# Tuning a nanobody against YxaF

The site considered here poses a mixed chemical problem. Its helices and loop residues set oily side chains beside charged ones, many of them acidic, so a binder must cover the former without stranding the latter. The target is the HTH-type transcriptional regulator YxaF from Gammaproteobacteria, possibly one domain of it, and the binder is a nanobody.

Target sequence: MTIDTRQSLINSAELMLRSRGYAAFSYADLEKIVGIKKASIHHYFPKKEDLGILIVETYIEQTIQDFEKIERDFPNAFGRLCAFASLFRSSMSEGMLPLCGALAAEMAVLPESMQELTRKYFEIQLSWIEKIIHLGVENGELAEGDANQQAFQLLSLMEGSSFVRWAMNKGTELDPKVIGKIVGVLS

Starting nanobody: QVQLVESGGGLVQAGGSLRLSCAASESISSFESMGWFRQAPGPEREFVATIRKILGFTYYRNSVKGRFTISRDNAKNTVYLQMNNMKPEDTAVYYCAASNKVLRDDADYWAYWGQGTQVTVSS

Predicted complex (target, then binder):
């Protein structure tokens, strides 16, 4: 399998997972879209779970890289958290839920390995948001508060707003001032 | 030809600890998956732990979660299995494995295997 064919397979499977759910897509569907035989898919991904694992692992890797880029590009906590929120806009422009929101919605029927990765994904995001809040408090930018609860509120808002906007097919975006209120931006 | 050489096996009392090492003849950073399997008397090698190339994600057999830790050192071309709070049922020949596939627990698809190292847990 060539690198381009493998990447096309991963991309197509991710789109199906986000649009149809893990349970509903099959290697037969991938065969039709990518144009390779199911036997070739099974050679590289013996089980659907193996492909599912790689999709979630790759998404986590990208998220960590996005966090590193945000930290390089934005010097202040509020700017970093607004940049975090803007990552959810990219998924909406594709007309699909964010991957880990889609996985969370299907959590009960995911293989245990994918459930563990999904939990790890949310832990990574919550820990990163909490770190940014702590730095903002230390630097005098943010008011002292319960950083754990503030991180939970912010992530929950981003995931929840993605569901609502996607279901309603609306382009309404959250006002950045809401983010500032959650994390205690000082003026 | 990839060669994997396990070491660190031996006799340990129940509740004790042991660390296995697997030295590879080629760079371990090139494999998609590396792992540990074990075989007690019987026909099948049992999955123990897997470490993935991407971010070093780890996966464990449920019976060893919290007791065993797989890790790697790319500079030393070595994969480790730290085994804590060992039980008599952990007695087996332990095998290191590597693959260019995304794999977790299906022994049939792993491409490269070590010769094994005996671990015996006395009660």
């Amino acid at each position: 399998m060539t690198i381009d064919t493998r990447q096309s397979l991963i991309n197509s499977a991710e789109l199906m997972l986000r649009s149809r759910g893990y349970a509903a897509f099959s290697y037969a569907d991938l065969e039709k879209i990518v144009g390779i035989k199911k036997a070739s898919i099974h050679h590289y991904f013996p089980k659907k779970e193996d492909l599912g694992i790689l999709i979630v692992e790759t998404y986590i890797e990208q998220t960590i890289q996005d966090f590193e880029k945000i930290e390089r590009d934005f010097p202040n906590a509020f700017g970093r958290l607004c940049a975090f929120a803007s990552l959810f806009r990219s998924s909406m422009s594709e007309g699909m839920l964010p991957l880990c929101g889609a996985l969370a919605a299907e959590m009960a029927v995911l293989p245990e390995s994918m459930q563990e990765l999904t939990r790890k994904y949310f832990e990574i995001q919550l820990s990163w948001i909490e770190k940014i809040i702590h730095l903002g408090v230390e630097n005098g930018e943010l008011a002292e508060g319960d950083a754990n609860q503030q991180a939970f509120q912010l992530l929950s808002l981003m995931e929840g707003s993605s569901f609502v906007r996607w279901a309603m097919n609306k382009g309404t975006e959250l006002d950045p001032k809401v983010i500032g209120k959650i994390v205690g931006v000082l003026s | 030809q990839v060669q994997l050489v396990e070491s660190g096996g031996g006799l340990v009392q129940a509740g004790g600890s042991l660390r296995l090492s697997c030295a590879a003849s080629e760079s371990i950073s090139s494999f998609e998956s590396m792992g540990w399997f074990r075989q007690a008397p019987g026909p099948e090698r049992e999955f123990v732990a897997t470490i993935r190339k991407i971010l070093g994600f780890t996966y464990y057999r449920n019976s060893v979660k919290g007791r065993f830790t797989i890790s790697r050192d790319n500079a030393k071309n070595t994969v480790y299995l730290q085994m804590n709070n060992m039980k008599p049922e952990d007695t087996a020949v332990y095998y290191c494995a590597a693959s260019n596939k995304v794999l977790r627990d299906d022994a049939d698809y792993w491409a490269y295997w070590g010769q094994g190292t005996q671990v015996t847990v006395s009660s």

All structures and outcomes here were computed, with a modelled interface deciding each comparison and nothing measured at the bench. Each step mutated the incumbent, the best design so far. Mutations always refer to the nanobody, and numbering runs sequentially along each chain, without an antibody scheme.

## Step 1: L55F and F57K

In CDR2, Leu55 lay against the target's Ile60 and Glu61, while Phe57 covered the target's Glu57, Ile60, Leu117 and Lys120. With L55F and F57K, predicted affinity was far lower, and no reliable pose emerged. Lysine may have suited that partly oily patch poorly, but the bulkier residue at 55 could also have contributed.

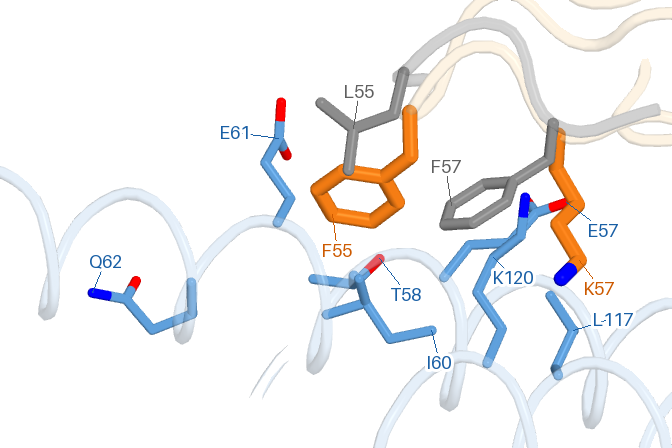
F57K and L55F are overlaid on the incumbent's pose near target Glu57, Ile60, Glu61 and Leu117, with old side chains gray, new ones orange and target residues blue. The close-ups each come from a single predicted structure, whose polar contacts are dashed; the text follows the consensus of the predictions, so the two can differ.

## Step 2: I54H and V102W

Ile54 in CDR2 touched the target's Glu57, Thr58 and Glu61, and Val102 in CDR3 met the target's Phe45 and Leu54. The double mutant ranked far lower and could not be placed with confidence. Both mutations put rings where compact branched side chains had been, so crowding was plausible at either site.

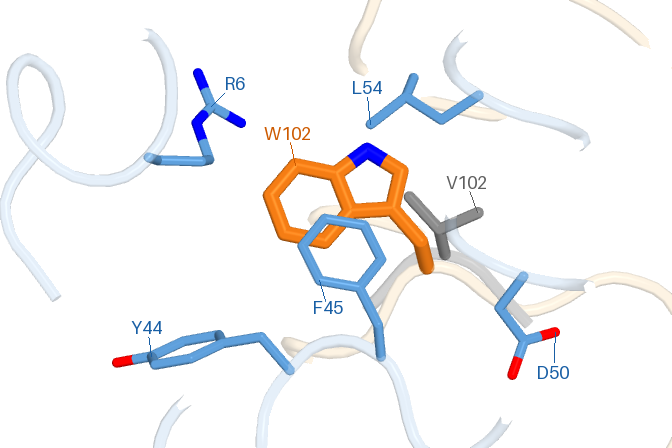
V102W is shown with target Arg6, Tyr44, Phe45, Asp50 and Leu54.

## Step 3: R104Y

Arg104 in CDR3 formed a salt bridge with the target's Glu49 and rested on its Ser113. Tyrosine here was predicted to diminish binding sharply. The pose was uncertain, but a neutral ring cannot form that salt bridge, which suggested that the positive charge mattered.

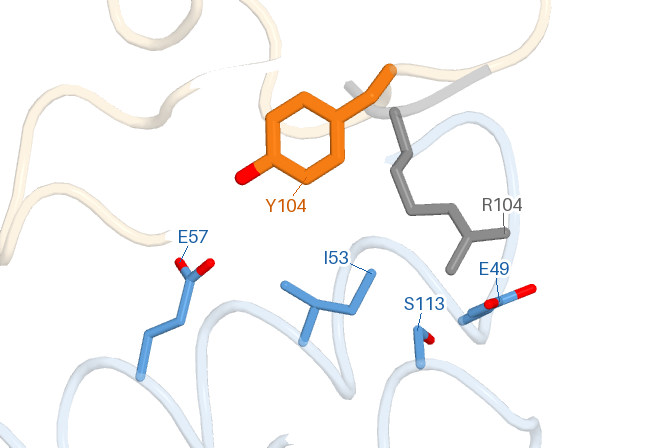
R104Y is overlaid on the incumbent's pose near target Glu49, Ile53 and Ser113.

## Step 4: F57N and R104K

These mutations replaced the ring over the target's Ile60 and Leu117 and the arginine paired with its Glu49. The variant was inferior by the score and lacked a dependable pose. Lysine kept the charge whereas asparagine gave up much nonpolar surface, making F57N the likelier cause, though this step could not separate them.

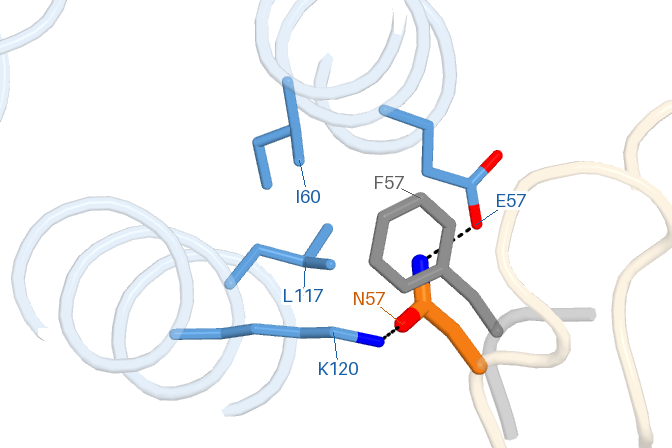
F57N is shown with target Glu57, Ile60, Leu117 and Lys120.

## Step 5: R52F and Y59F

Two CDR2 residues shared the target's Glu57: Arg52 through packing and a salt bridge, Tyr59 through a hydrogen bond. Tyr59 also lay on the target's Ile53, Ser113 and Leu117. Changing both to phenylalanine gave a far lower predicted affinity and an unresolved pose. The pair probably left that glutamate near nonpolar rings with neither of its polar partners.

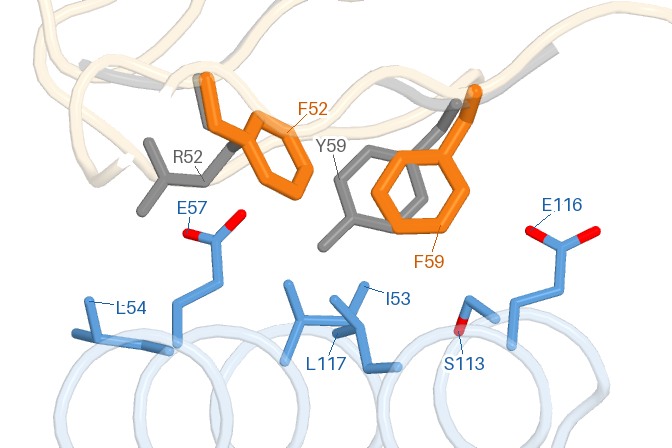
Y59F and R52F are shown with target Ile53, Leu54, Glu57, Ser113 and Leu117.

## Step 6: L55G

This mutation removed the leucine side chain that leaned on the target's Ile60 and Glu61. The design ranked about level with the incumbent and was not kept.

Gly55 only grazed the target's Glu61. Elsewhere, the nanobody's Ile54 reached target Leu54, Lys101 reached target Pro46, and Val102 made a backbone hydrogen bond with target Tyr44. Meanwhile, Tyr59 left target Ile53 and Ser113, and framework Lys65 lost its salt bridge to target Glu112. Gains and losses may have cancelled.

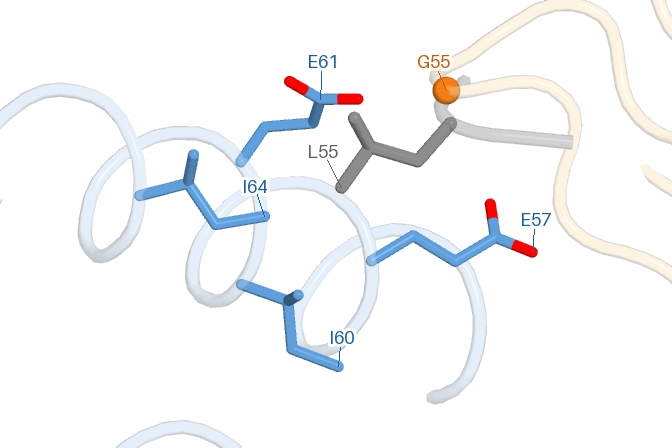
L55G is shown with target Glu57, Ile60, Glu61 and Ile64.

## Step 7: R52N and F57Y

Arg52 and Phe57 both contacted the target's Glu57, with the ring extending to its Ile60, Leu117 and Lys120. Carrying asparagine and tyrosine instead, the nanobody was predicted to bind far more weakly, in no well-defined pose. The missing charge offered one explanation and the added hydroxyl another.

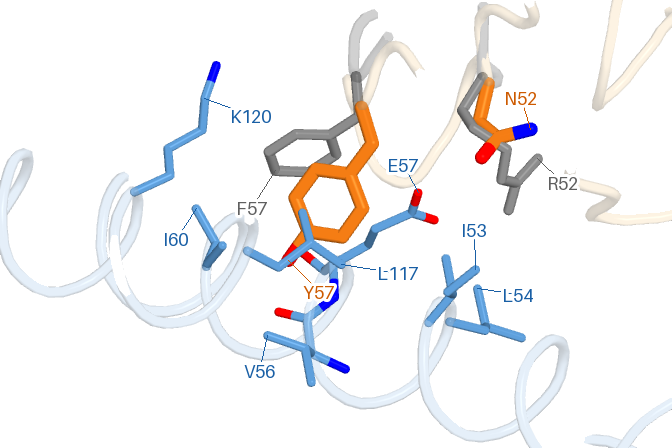
F57Y and R52N are overlaid on the incumbent's pose near target Glu57, Ile60, Leu117 and Lys120.

## Step 8: F57M and Y59F

The rings of Phe57 and Tyr59 shared the target's Leu117, and the tyrosine hydroxyl reached its Glu57. This pair of mutations was far inferior by the score. No trustworthy pose was available to explain why. Flexible methionine may have been a poor substitute for a flat ring, though the hydroxyl was lost at the same time.

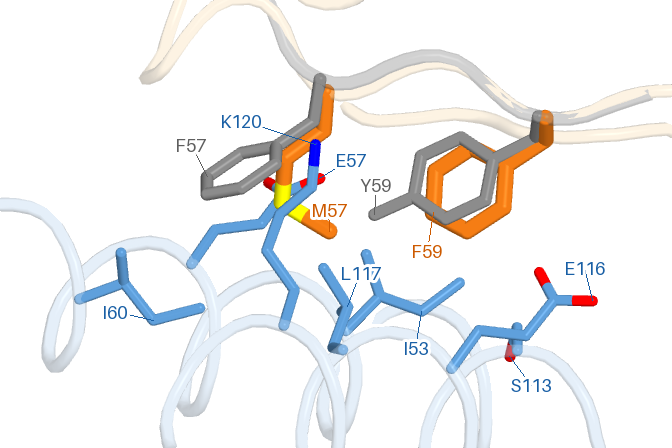
F57M and Y59F are overlaid on the incumbent's pose near target Ile53, Glu57, Ile60 and Leu117.

## Step 9: R104K

Here only Arg104, the partner of the target's Glu49 and Ser113, was changed. Lysine was predicted to boost binding greatly, and this variant became the incumbent.

Lys104 kept the salt bridge to target Glu49 and packed on target Ile53 instead of Ser113. Its slimmer tip may have let it pair with the acid while its carbon chain settled on a nonpolar neighbor. The result also pointed to F57N as the liability in step 4.

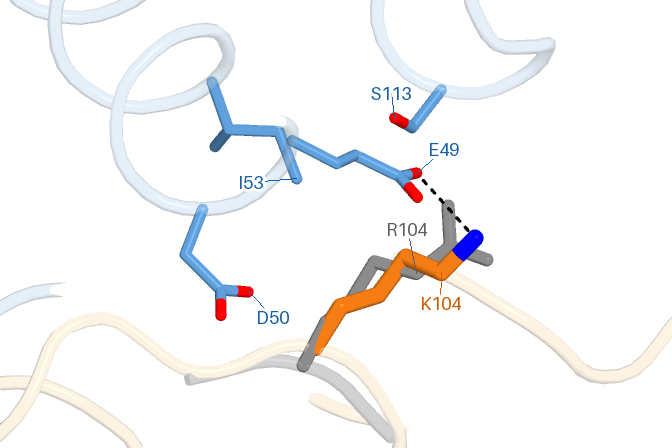
R104K is shown with target Glu49, Asp50, Ile53 and Ser113.

## Step 10: Y59F and V102A

With Lys104 in place, these mutations trimmed the hydroxyl bonded to the target's Glu57 and the valine touching its Phe45 and Leu54. The variant ranked far below the incumbent, and its placement was unreliable. Alanine may have left a gap in the interface, but its effect was not isolated.

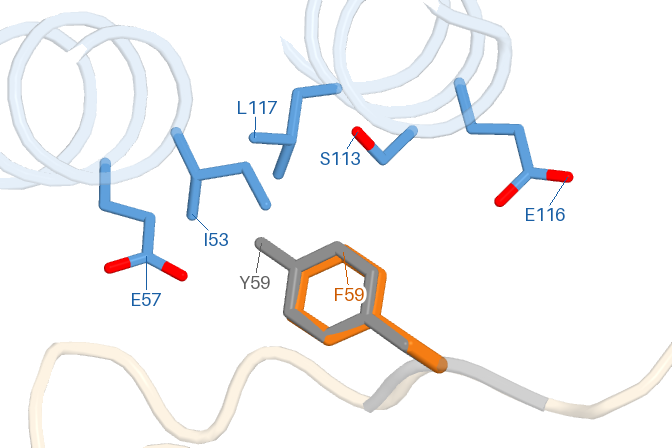
Y59F is overlaid on the incumbent's pose near target Ile53, Glu57, Ser113 and Leu117.

## Step 11: I54R

Ile54 sat against the target's Glu57, Thr58 and Glu61. Arginine in its place made predicted affinity far lower and left the pose in doubt. Nearby acids evidently did not guarantee a useful salt bridge, perhaps because the position favored compact packing over a long, charged side chain.

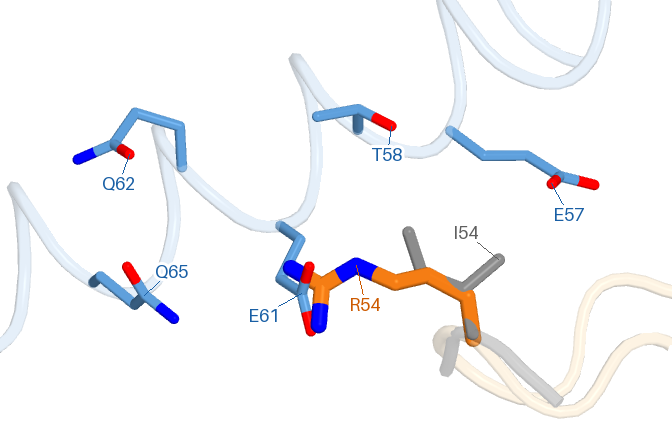
I54R is overlaid on the incumbent's pose near target Glu57, Thr58 and Glu61.

## Step 12: R52F and D105V

Arg52 paired with the target's Glu57, and Asp105 in CDR3 with its Lys47. Making both nonpolar was predicted to diminish binding severely, and no convincing complex formed in the model. Losing the salt bridges was the likely cause, although their separate shares remained unknown.

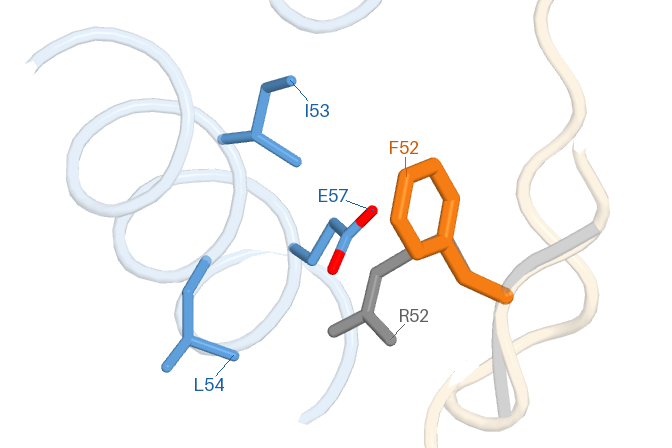
R52F is overlaid on the incumbent's pose near target Ile53, Leu54 and Glu57.

## Step 13: F57H and L103V

Phe57 spanned the patch around the target's Ile60 and Leu117, while Leu103 in CDR3 rested on its Pro46. The mutant ranked far lower, without a settled pose. Histidine's smaller, more polar ring may have covered the patch poorly, but the shorter side chain at 103 could not be excluded.

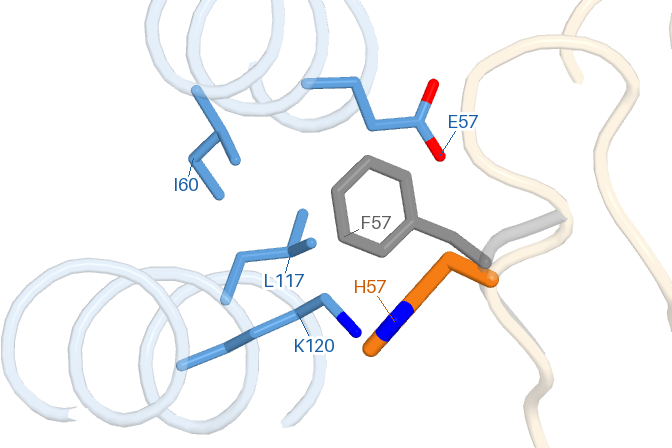
F57H is shown with target Glu57, Ile60, Leu117 and Lys120.

## Step 14: Y59F and L103I

These mutations removed the hydroxyl bonded to the target's Glu57 and reshaped the leucine on its Pro46. The design was predicted to bind more tightly and took over as incumbent.

Phe59 still packed on target Ile53, Ser113 and Leu117, while Ile103 only brushed target Pro46 and Asp50. The nanobody's Leu55 gained contact with target Ile64. These shifts did not clearly explain the gain, and neither mutation could take sole credit. The hydroxyl was dispensable here, however, which cast suspicion on the mutations accompanying Y59F in steps 5, 8 and 10.

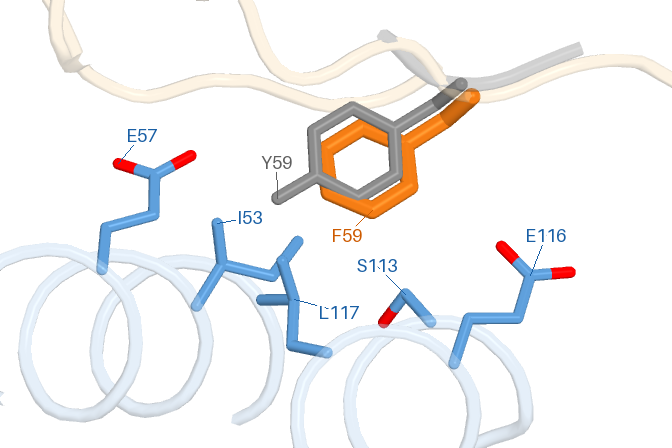
Y59F is shown with target Ile53, Glu57, Ser113 and Leu117.

## Step 15: V102N and Y109S

Val102 lay against the target's Phe45 and Leu54, and Tyr109 in CDR3 against its Pro46. The double mutant was superior by the score, so both mutations were kept.

Asn102 stayed on target Leu54 and formed a hydrogen bond with target Arg6. Ser109 hardly reached target Pro46, which the nanobody's Asp106 now packed against. Asparagine may have offered a useful polar group at roughly valine's size, unlike tryptophan or alanine, though Y109S could also have contributed.

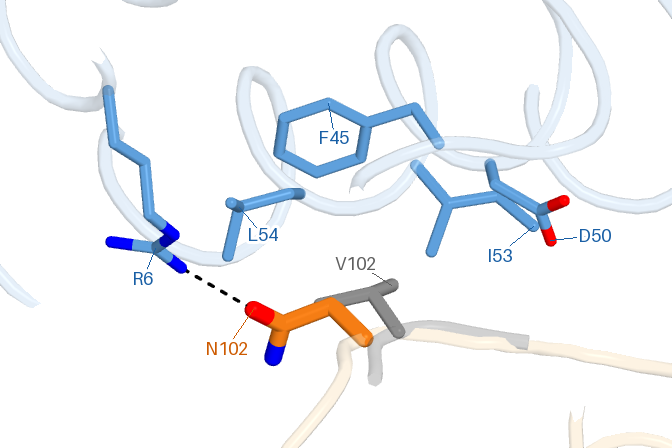
V102N is shown with target Arg6, Phe45, Asp50, Ile53 and Leu54.

## What this target wants

The best design carried Y59F, V102N, L103I, R104K and Y109S. It ranked far higher than the start, with a confidently predicted interface.

Final nanobody: QVQLVESGGGLVQAGGSLRLSCAASESISSFESMGWFRQAPGPEREFVATIRKILGFTFYRNSVKGRFTISRDNAKNTVYLQMNNMKPEDTAVYYCAASNKNIKDDADSWAYWGQGTQVTVSS

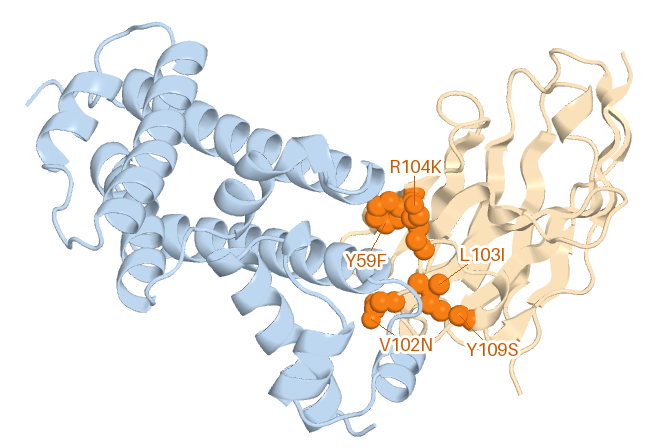
The final complex is shown with the target pale blue, the nanobody pale orange and the side chains that differ from the start as orange spheres.

In CDR2, the predictions favored Arg52 opposite the target's Glu57, a compact Ile54 beside it, and aromatic rings at 57 and 59 over the target's Ile60, Leu117 and Ile53. Every variant replacing Arg52 or Phe57 ranked lower, although each carried a second mutation. Position 55 tolerated glycine.

In CDR3, the clearest preference was for lysine at 104, pairing with the target's Glu49 and packing on its Ile53. The favored design also had a modestly sized polar residue at 102 for the target's Arg6, Lys101 against its His43, and Asp105 opposite its Lys47. From the framework, Lys65 paired with the target's Glu112 and Glu116, and Asn62 hydrogen-bonded to that Glu112.

Overall, the predictions favored keeping charges paired and nonpolar patches covered by side chains of fitting size. They argued against arginine at 54 and tyrosine at 104 and, less directly, against replacing Phe57, removing the charge at 52, or making position 102 very large or very small.